Q: What are the two sequences?

A: The target is a NIPSNAP domain-containing protein from Aquiluna, possibly just one domain of it: MRTFQLRRYDIAEGKMPEFTAWLDQTLIPVRKQFGFQIEFRLIETKANRFIWCVSLPGDEAEFLKVQDAYAASAERAAAFESFPECIESSEIGFVEALDLSK

The starting design is a 94-residue minibinder: MSRRKRRRVRRLIKKLIRLLERLIEKFKESGGSEENIESLEEALEILEYGKEDYESVEEAAEYIREVARNYEGPENRYLAKIIRTFEKILKLLR

Backbone model:
Amino acid sequence: MRTFQLRRYDIAEGKMPEFTAWLDQTLIPVRKQFGFQIEFRLIETKANRFIWCVSLPGDEAEFLKVQDAYAASAERAAAFESFPECIESSEIGFVEALDLSK
Amino acid sequence: MSRRKRRRVRRLIKKLIRLLERLIEKFKESGGSEENIESLEEALEILEYGKEDYESVEEAAEYIREVARNYEGPENRYLAKIIRTFEKILKLLR
């Protein structure tokens, strides 16, 4: 069983290249150190919105334990020192993955 | 709980209060989320006026964890420090 979290960000105009470079180079490696799997990353071009999904083994309670450890970590804090300050709004939620093999 | 442990808990709670006050100031200055500011203020109120026991401190900590789960920005370093300080207090109170 895996728990999936969808993350949706409205990115400041002109900042998408900086955001994606920072995410790929700086934040995603820290996420992976904590065991997060990156399911996908998408740009919704007309809305200037970044959409991505992360997952962990186990249920939602187990996900939140790892996320709380990650949120308290020096590694995450260090990653955000170079954050381009470009997220204007966000919507984050747990989602259910549907089986596409049907 | 020993007198030395109780003094350590009180010292750490005073530290948390100072850290939370600074973080609230920073969020208000940057136009931070009203929901997040309210959560930080609730945690601060519990620490200022609540019992210094495991249940009260854990309640305050949960408000901070909620902020950390939905906030992504330069103050993550400050949030991480606050969470780690809560964890020290909870360990002493356990």

Q: Where do they meet?

A: The site spans the target's helical residues from L64 to E81, loop residues including F83, E85 and I87, and strand residues R7, Y9, S90 and I92. The binder presents helices 3 and 4 and the loop between them. Every structure and outcome here is a computational prediction, with no assay behind it. Each variant is compared with the reference, the best design so far.

Q: Would L to I at position 20, with S to K at position 30, weaken or strengthen predicted binding?

A: Strengthen it, the prediction says. Both sit in helix 1 and start without steady target contact. I20 still has none, but K30 forms a salt bridge with target E85. That may explain the gain, though neither mutation is tested alone. Both carry forward.

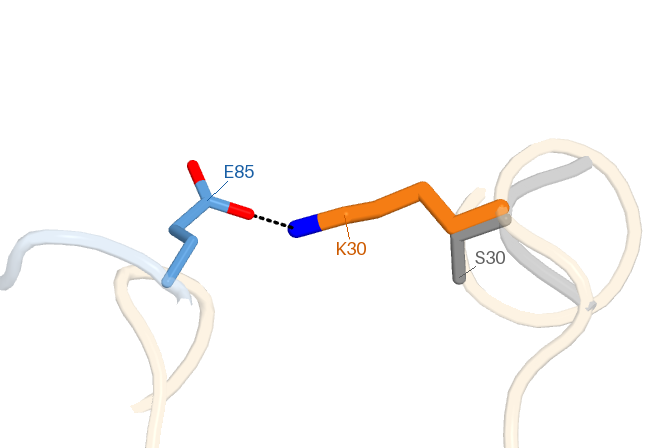
S to K at position 30 beside target E85, with the old side chain gray, the new one orange and target residues blue. The close-ups each come from a single predicted structure, whose polar contacts are dashed; the text follows the consensus of the predictions, so the two can differ.

Q: What do A to K at position 68 and N to L at position 76 do to affinity?

A: They sharply reduce predicted affinity. In the reference, A68 on helix 3 grazes target A71 and R76, while N76 on helix 4 rests against target F80. The variant has no reliable placement, so the cause is unclear.

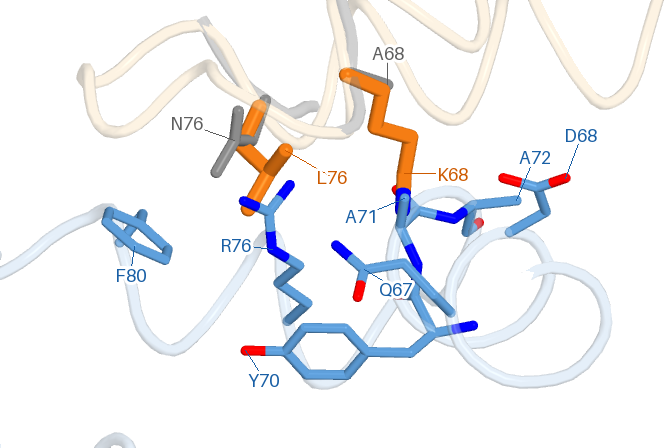
A to K at position 68 and N to L at position 76, overlaid on the earlier pose near target A71, R76 and F80.

Q: Is binding worse or better with A to S at position 80?

A: Better, as modelled. This helix 4 alanine lies against target A72; serine instead hydrogen-bonds to target R76 and packs against A77. The hydroxyl plausibly adds a polar partner with little bulk. Other contacts shift, and the binder's K30 loses its salt bridge. S80 joins the reference.

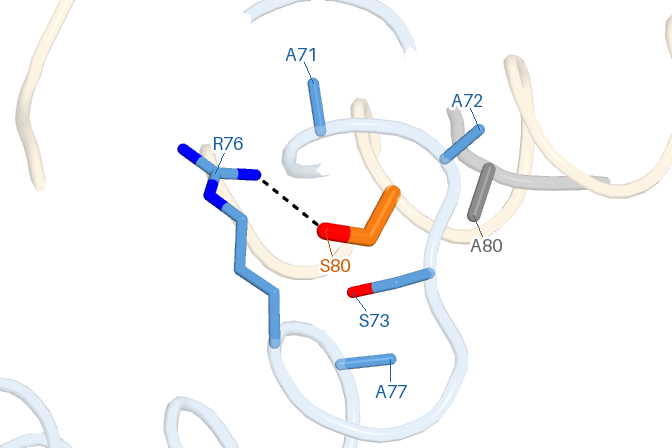
A to S at position 80, with target A72, R76 and A77.

Q: Are N to E at position 70 and N to A at position 76 good or bad news?

A: Bad news: predicted binding falls steeply. Position 70, on helix 3, only brushes the target's strand either way, and alanine keeps the contact with target F80. The binder's E72 loses a hydrogen bond to the target's S90 backbone but gains one to Y9, leaving no clear explanation.

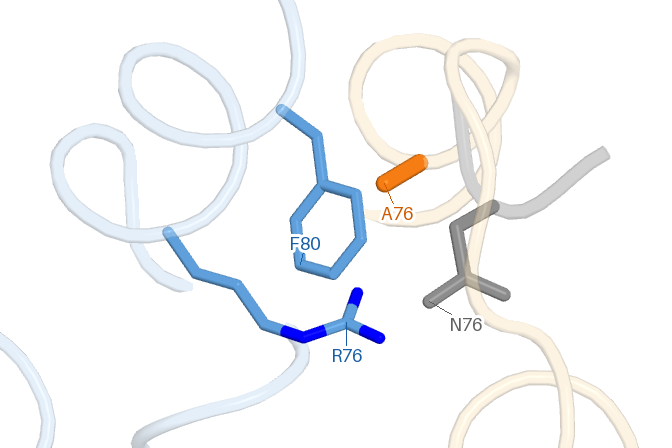
N to A at position 76, with target R76 and F80.

Q: If the reference acquires R to L at position 69 and I to F at position 83, which way does predicted binding move?

A: Far downward, most likely. R69 on helix 3 lies against target L64 and pairs with D68; I83 on helix 4 covers target A71 and A72. No dependable pose emerges. Lost charge or added bulk could be responsible.

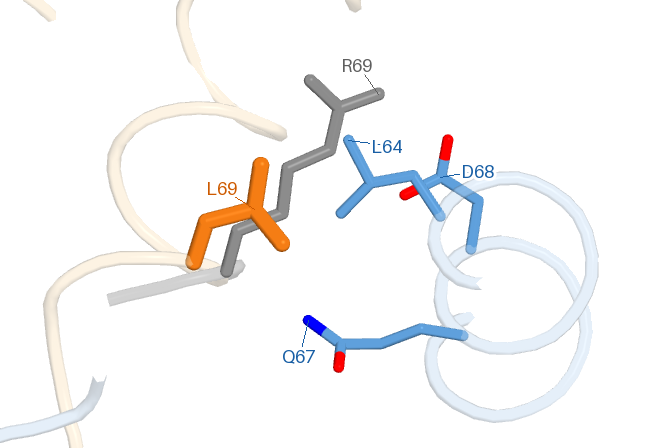
R to L at position 69, overlaid on the earlier pose near target L64, Q67 and D68.

Q: Which is expected to bind more tightly, the reference or a variant with R to L at position 65?

A: The reference is predicted to. Both side chains pack against target D68 from helix 3. Arginine's positive charge may suit that acidic neighbour, even without a salt bridge.

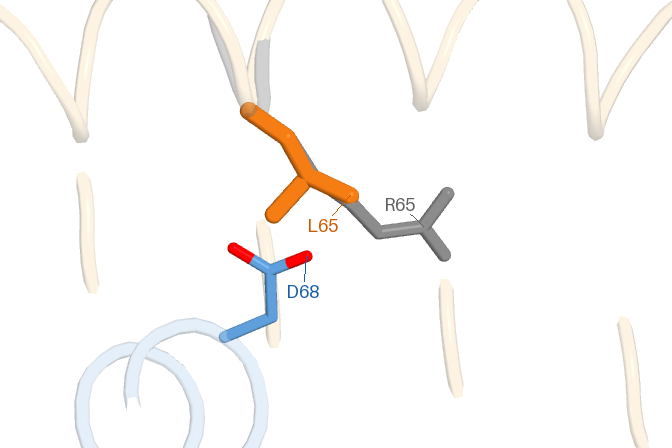
R to L at position 65, with target D68.

Q: Would P to K at position 74 make predicted binding weaker or stronger?

A: Weaker, most likely. At the start of helix 4, lysine touches target E85 as proline does, but forms no salt bridge. The binder's E72 loses its bond to target S90, and its R84 leaves target A74, which might account for the drop.

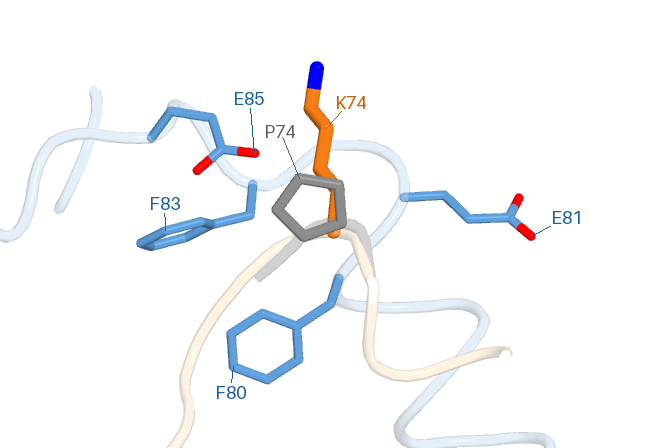
P to K at position 74, with the old binder overlaid on the new pose near target F83 and E85.

Q: How do R to H at position 65 and N to S at position 70 affect affinity?

A: Computed affinity drops heavily, and the pose becomes uncertain. Histidine is shorter than arginine and mostly neutral, so it may suit target D68 less well. N70 only skims target S90 and I92, but its replacement could also contribute.

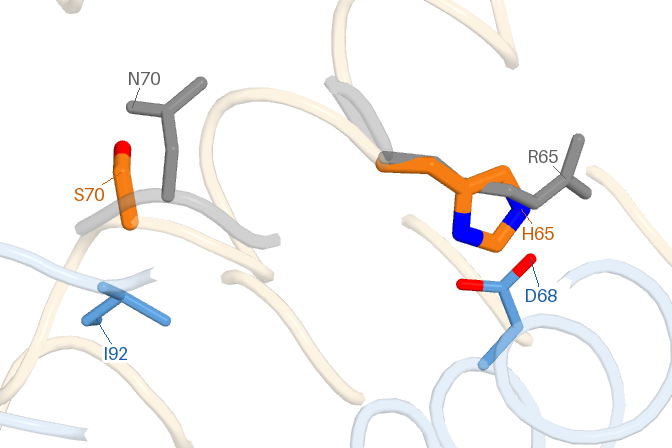
R to H at position 65 and N to S at position 70, with target D68 and I92.

Q: Is binding better or worse with E to W at position 72 and G to R at position 73?

A: Predicted to be much worse. In the binder's loop, E72 forms salt bridges with target R7 and R76, packs against Y9 and I87, and hydrogen-bonds to the S90 backbone. G73 grazes target F83 and I87. The variant finds no convincing pose, perhaps because it removes an acid and crowds the turn.

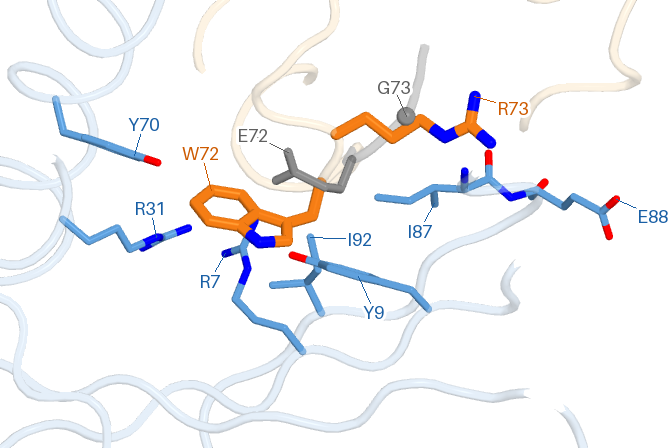
E to W at position 72 and G to R at position 73, overlaid on the earlier pose near target R7, Y9 and I87.

Q: Are R to M at position 65 and R to P at position 69 good or bad for binding?

A: Very bad, by prediction, with no trustworthy pose. Both positive charges facing target D68 disappear, and proline may also distort helix 3.

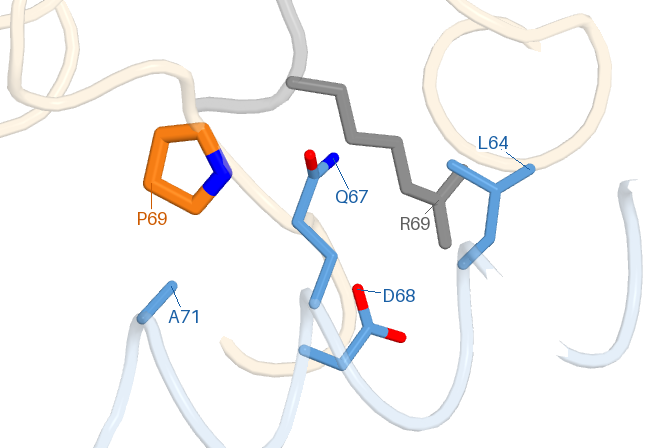
R to P at position 69, with target L64 and D68.

Q: Suppose the reference takes R to I at position 65. Where does modelled binding go?

A: Downward, most likely. Isoleucine hardly reaches target D68, and contacts gained on helix 4 apparently fail to compensate. Like leucine, it lacks arginine's length and charge.

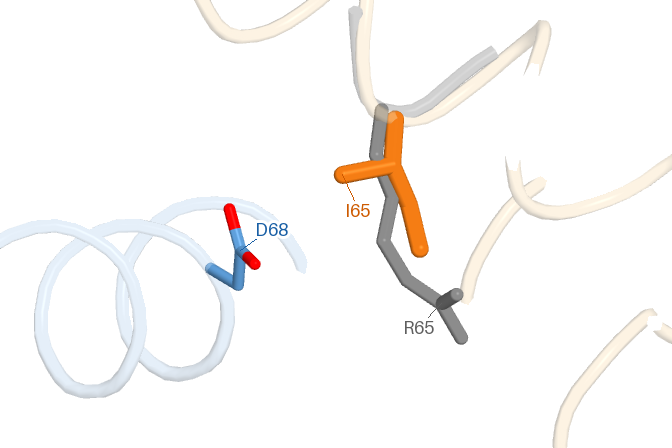
R to I at position 65, with target D68.

Q: Which is modelled to hold the target more tightly, the reference or a variant with R to G at position 69?

A: The reference, by a wide predicted margin. Glycine can supply neither the packing against target L64 nor the salt bridge to D68, and may loosen the helix. The variant's placement is unresolved.

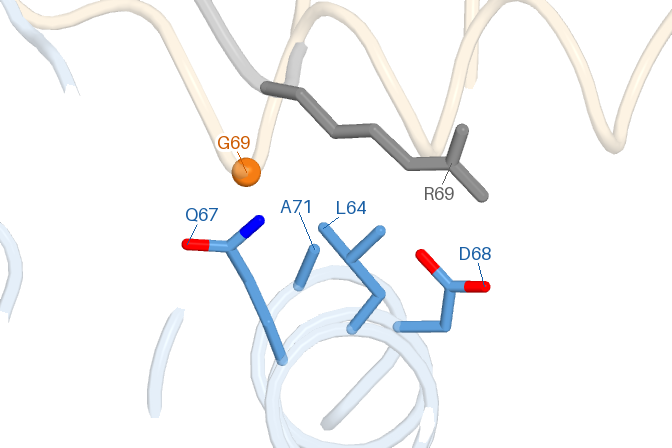
R to G at position 69, with target L64 and D68.

Q: Would R to Y at position 65, with E to D at position 87, make predicted binding weaker or stronger?

A: Much weaker, the prediction says, and without a reliable pose. Tyrosine removes a positive charge beside target D68, while E87 on helix 4 only brushes target A72. Their separate effects are unknown.

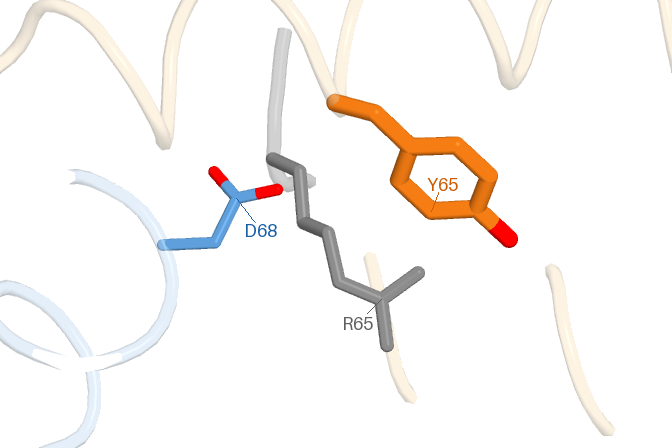
R to Y at position 65, with target D68.

Q: What does E to R at position 72 do to affinity?

A: It greatly reduces predicted affinity, leaving no credible pose. A positive side chain replaces the acid that pairs with target R7 and R76, so repulsion is a reasonable inference.

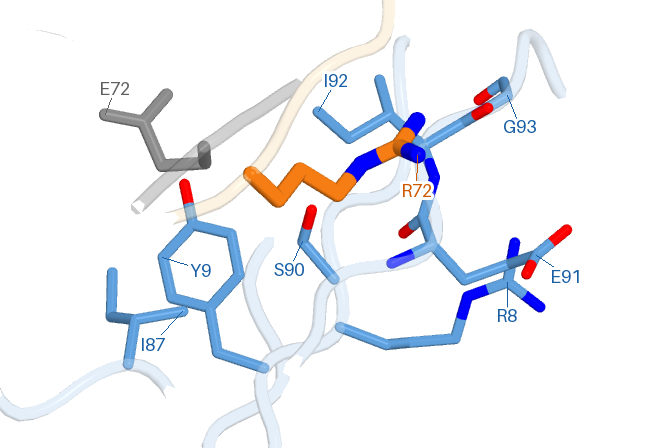
E to R at position 72, overlaid on the earlier pose near target Y9, I87 and S90.

Q: Is binding worse or better with R to N at position 84 and E to D at position 87?

A: Far worse, as computed. Both helix 4 side chains shorten. R84 rests on target A74, whereas asparagine merely grazes A72, and position 87 loses its faint contact. Lost reach may matter, though the contact changes look modest for such a fall.

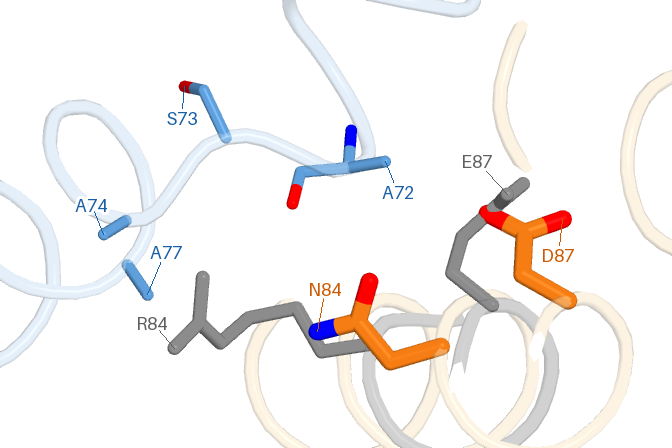
R to N at position 84 and E to D at position 87, with target A72 and A74.

Q: Is I to L at position 83 good or bad news?

A: Good news: predicted binding rises. Both residues cover target A71 and A72, so the contacts don't explain it. Leucine generally suits helices better and may fit these alanines more comfortably. L83 carries forward.

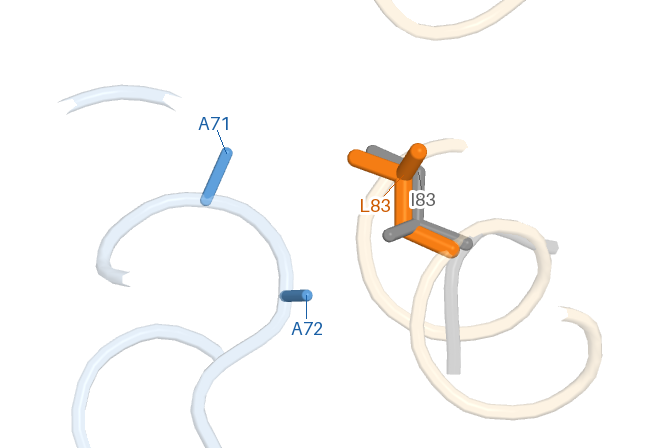
I to L at position 83, with target A71 and A72.

Q: With Y to V at position 71 and N to A at position 76, which way would computed binding move?

A: Steeply downward, most likely. The loop tyrosine skims target S90 and I92; valine skims target R76 instead. Alanine still touches target F80, while the binder's E72 loses its bond to target S90. Every variant replacing N76 fares badly, but each carries another mutation.

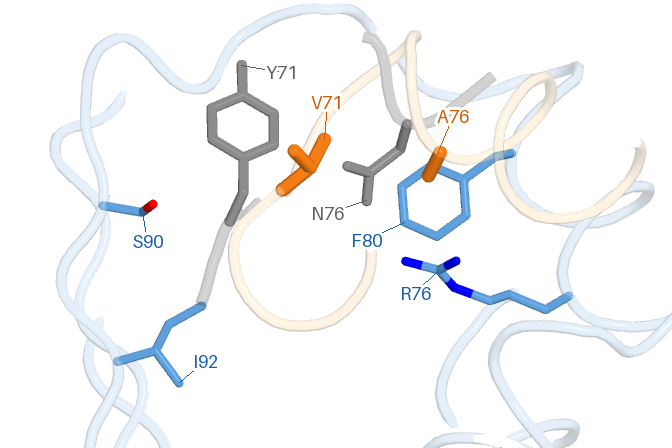
Y to V at position 71 and N to A at position 76, with target R76, F80, S90 and I92.

Q: Which is expected to bind more tightly, the reference or a variant with P to K at position 74 and R to Q at position 77?

A: The variant, by prediction. In this reference, P74 only brushes target F83 and I87. Lysine hydrogen-bonds to the backbone of target E81 and F83 and packs against F83 and E85. Nearby on helix 4, R77 bonds to the target's F80 backbone and pairs with E85; glutamine instead lies against F80 and E81.

The gain comes despite the binder's E72 losing its links to target R76 and S90, and its E75 approaching the like-charged target E85. Since K74 alone does worse on an earlier reference, it may need Q77 or L83 alongside it. Both mutations are kept.

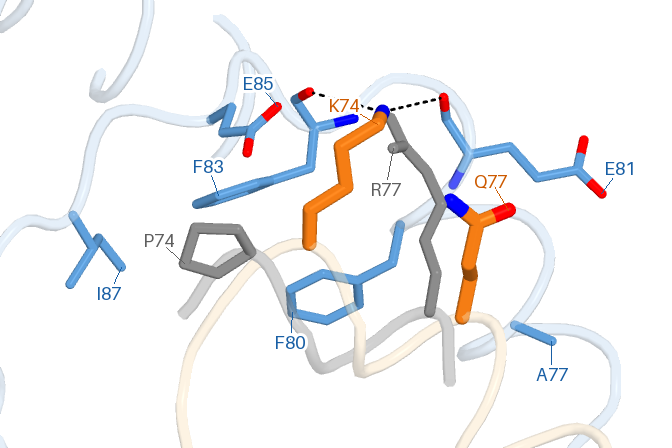
P to K at position 74 and R to Q at position 77, with target F80, E81, F83 and E85.

Q: Would R to K at position 69 weaken or strengthen predicted binding?

A: Weaken it greatly, most likely, with no dependable pose. Lysine keeps the charge, so arginine's reach and broad, flat tip may be what fits target L64 and D68.

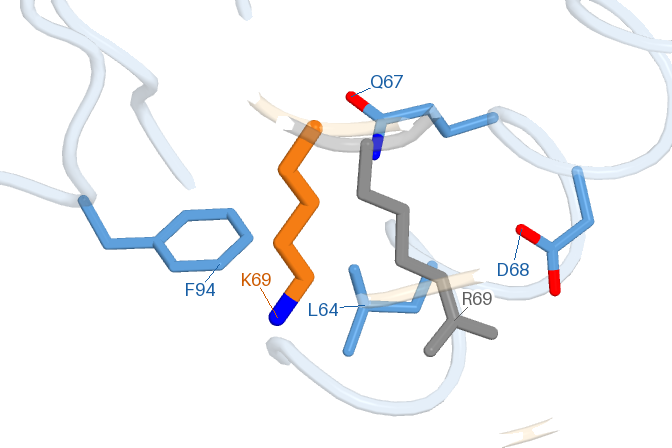
R to K at position 69, with target L64 and D68.

Q: Which design is best overall?

A: The one carrying I20, K30, K74, Q77, S80 and L83. It is predicted to bind far better than the start, with a confidently modelled interface: MSRRKRRRVRRLIKKLIRLIERLIEKFKEKGGSEENIESLEEALEILEYGKEDYESVEEAAEYIREVARNYEGKENQYLSKILRTFEKILKLLR

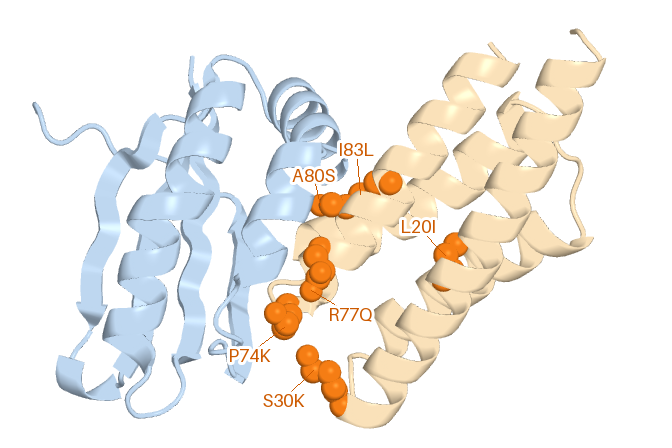
The final complex, with the target pale blue, the binder pale orange and side chains that differ from the start as orange spheres.

Q: What does this target want from a binder?

A: The predictions favor arginine at binder positions 65 and 69 facing target D68, with R69 also covering L64, and glutamate at 72 against target R7 and Y9. Along helix 4, they favor a small hydroxyl at 80 for target R76, leucine at 83 over target A71 and A72, and K74 together with Q77 along target F80 to E85. Keeping N76 and R84 looks prudent, though neither is tested alone.

They disfavor hydrophobic replacements at 65, a positive charge at 72, and every replacement tried at 69, even lysine.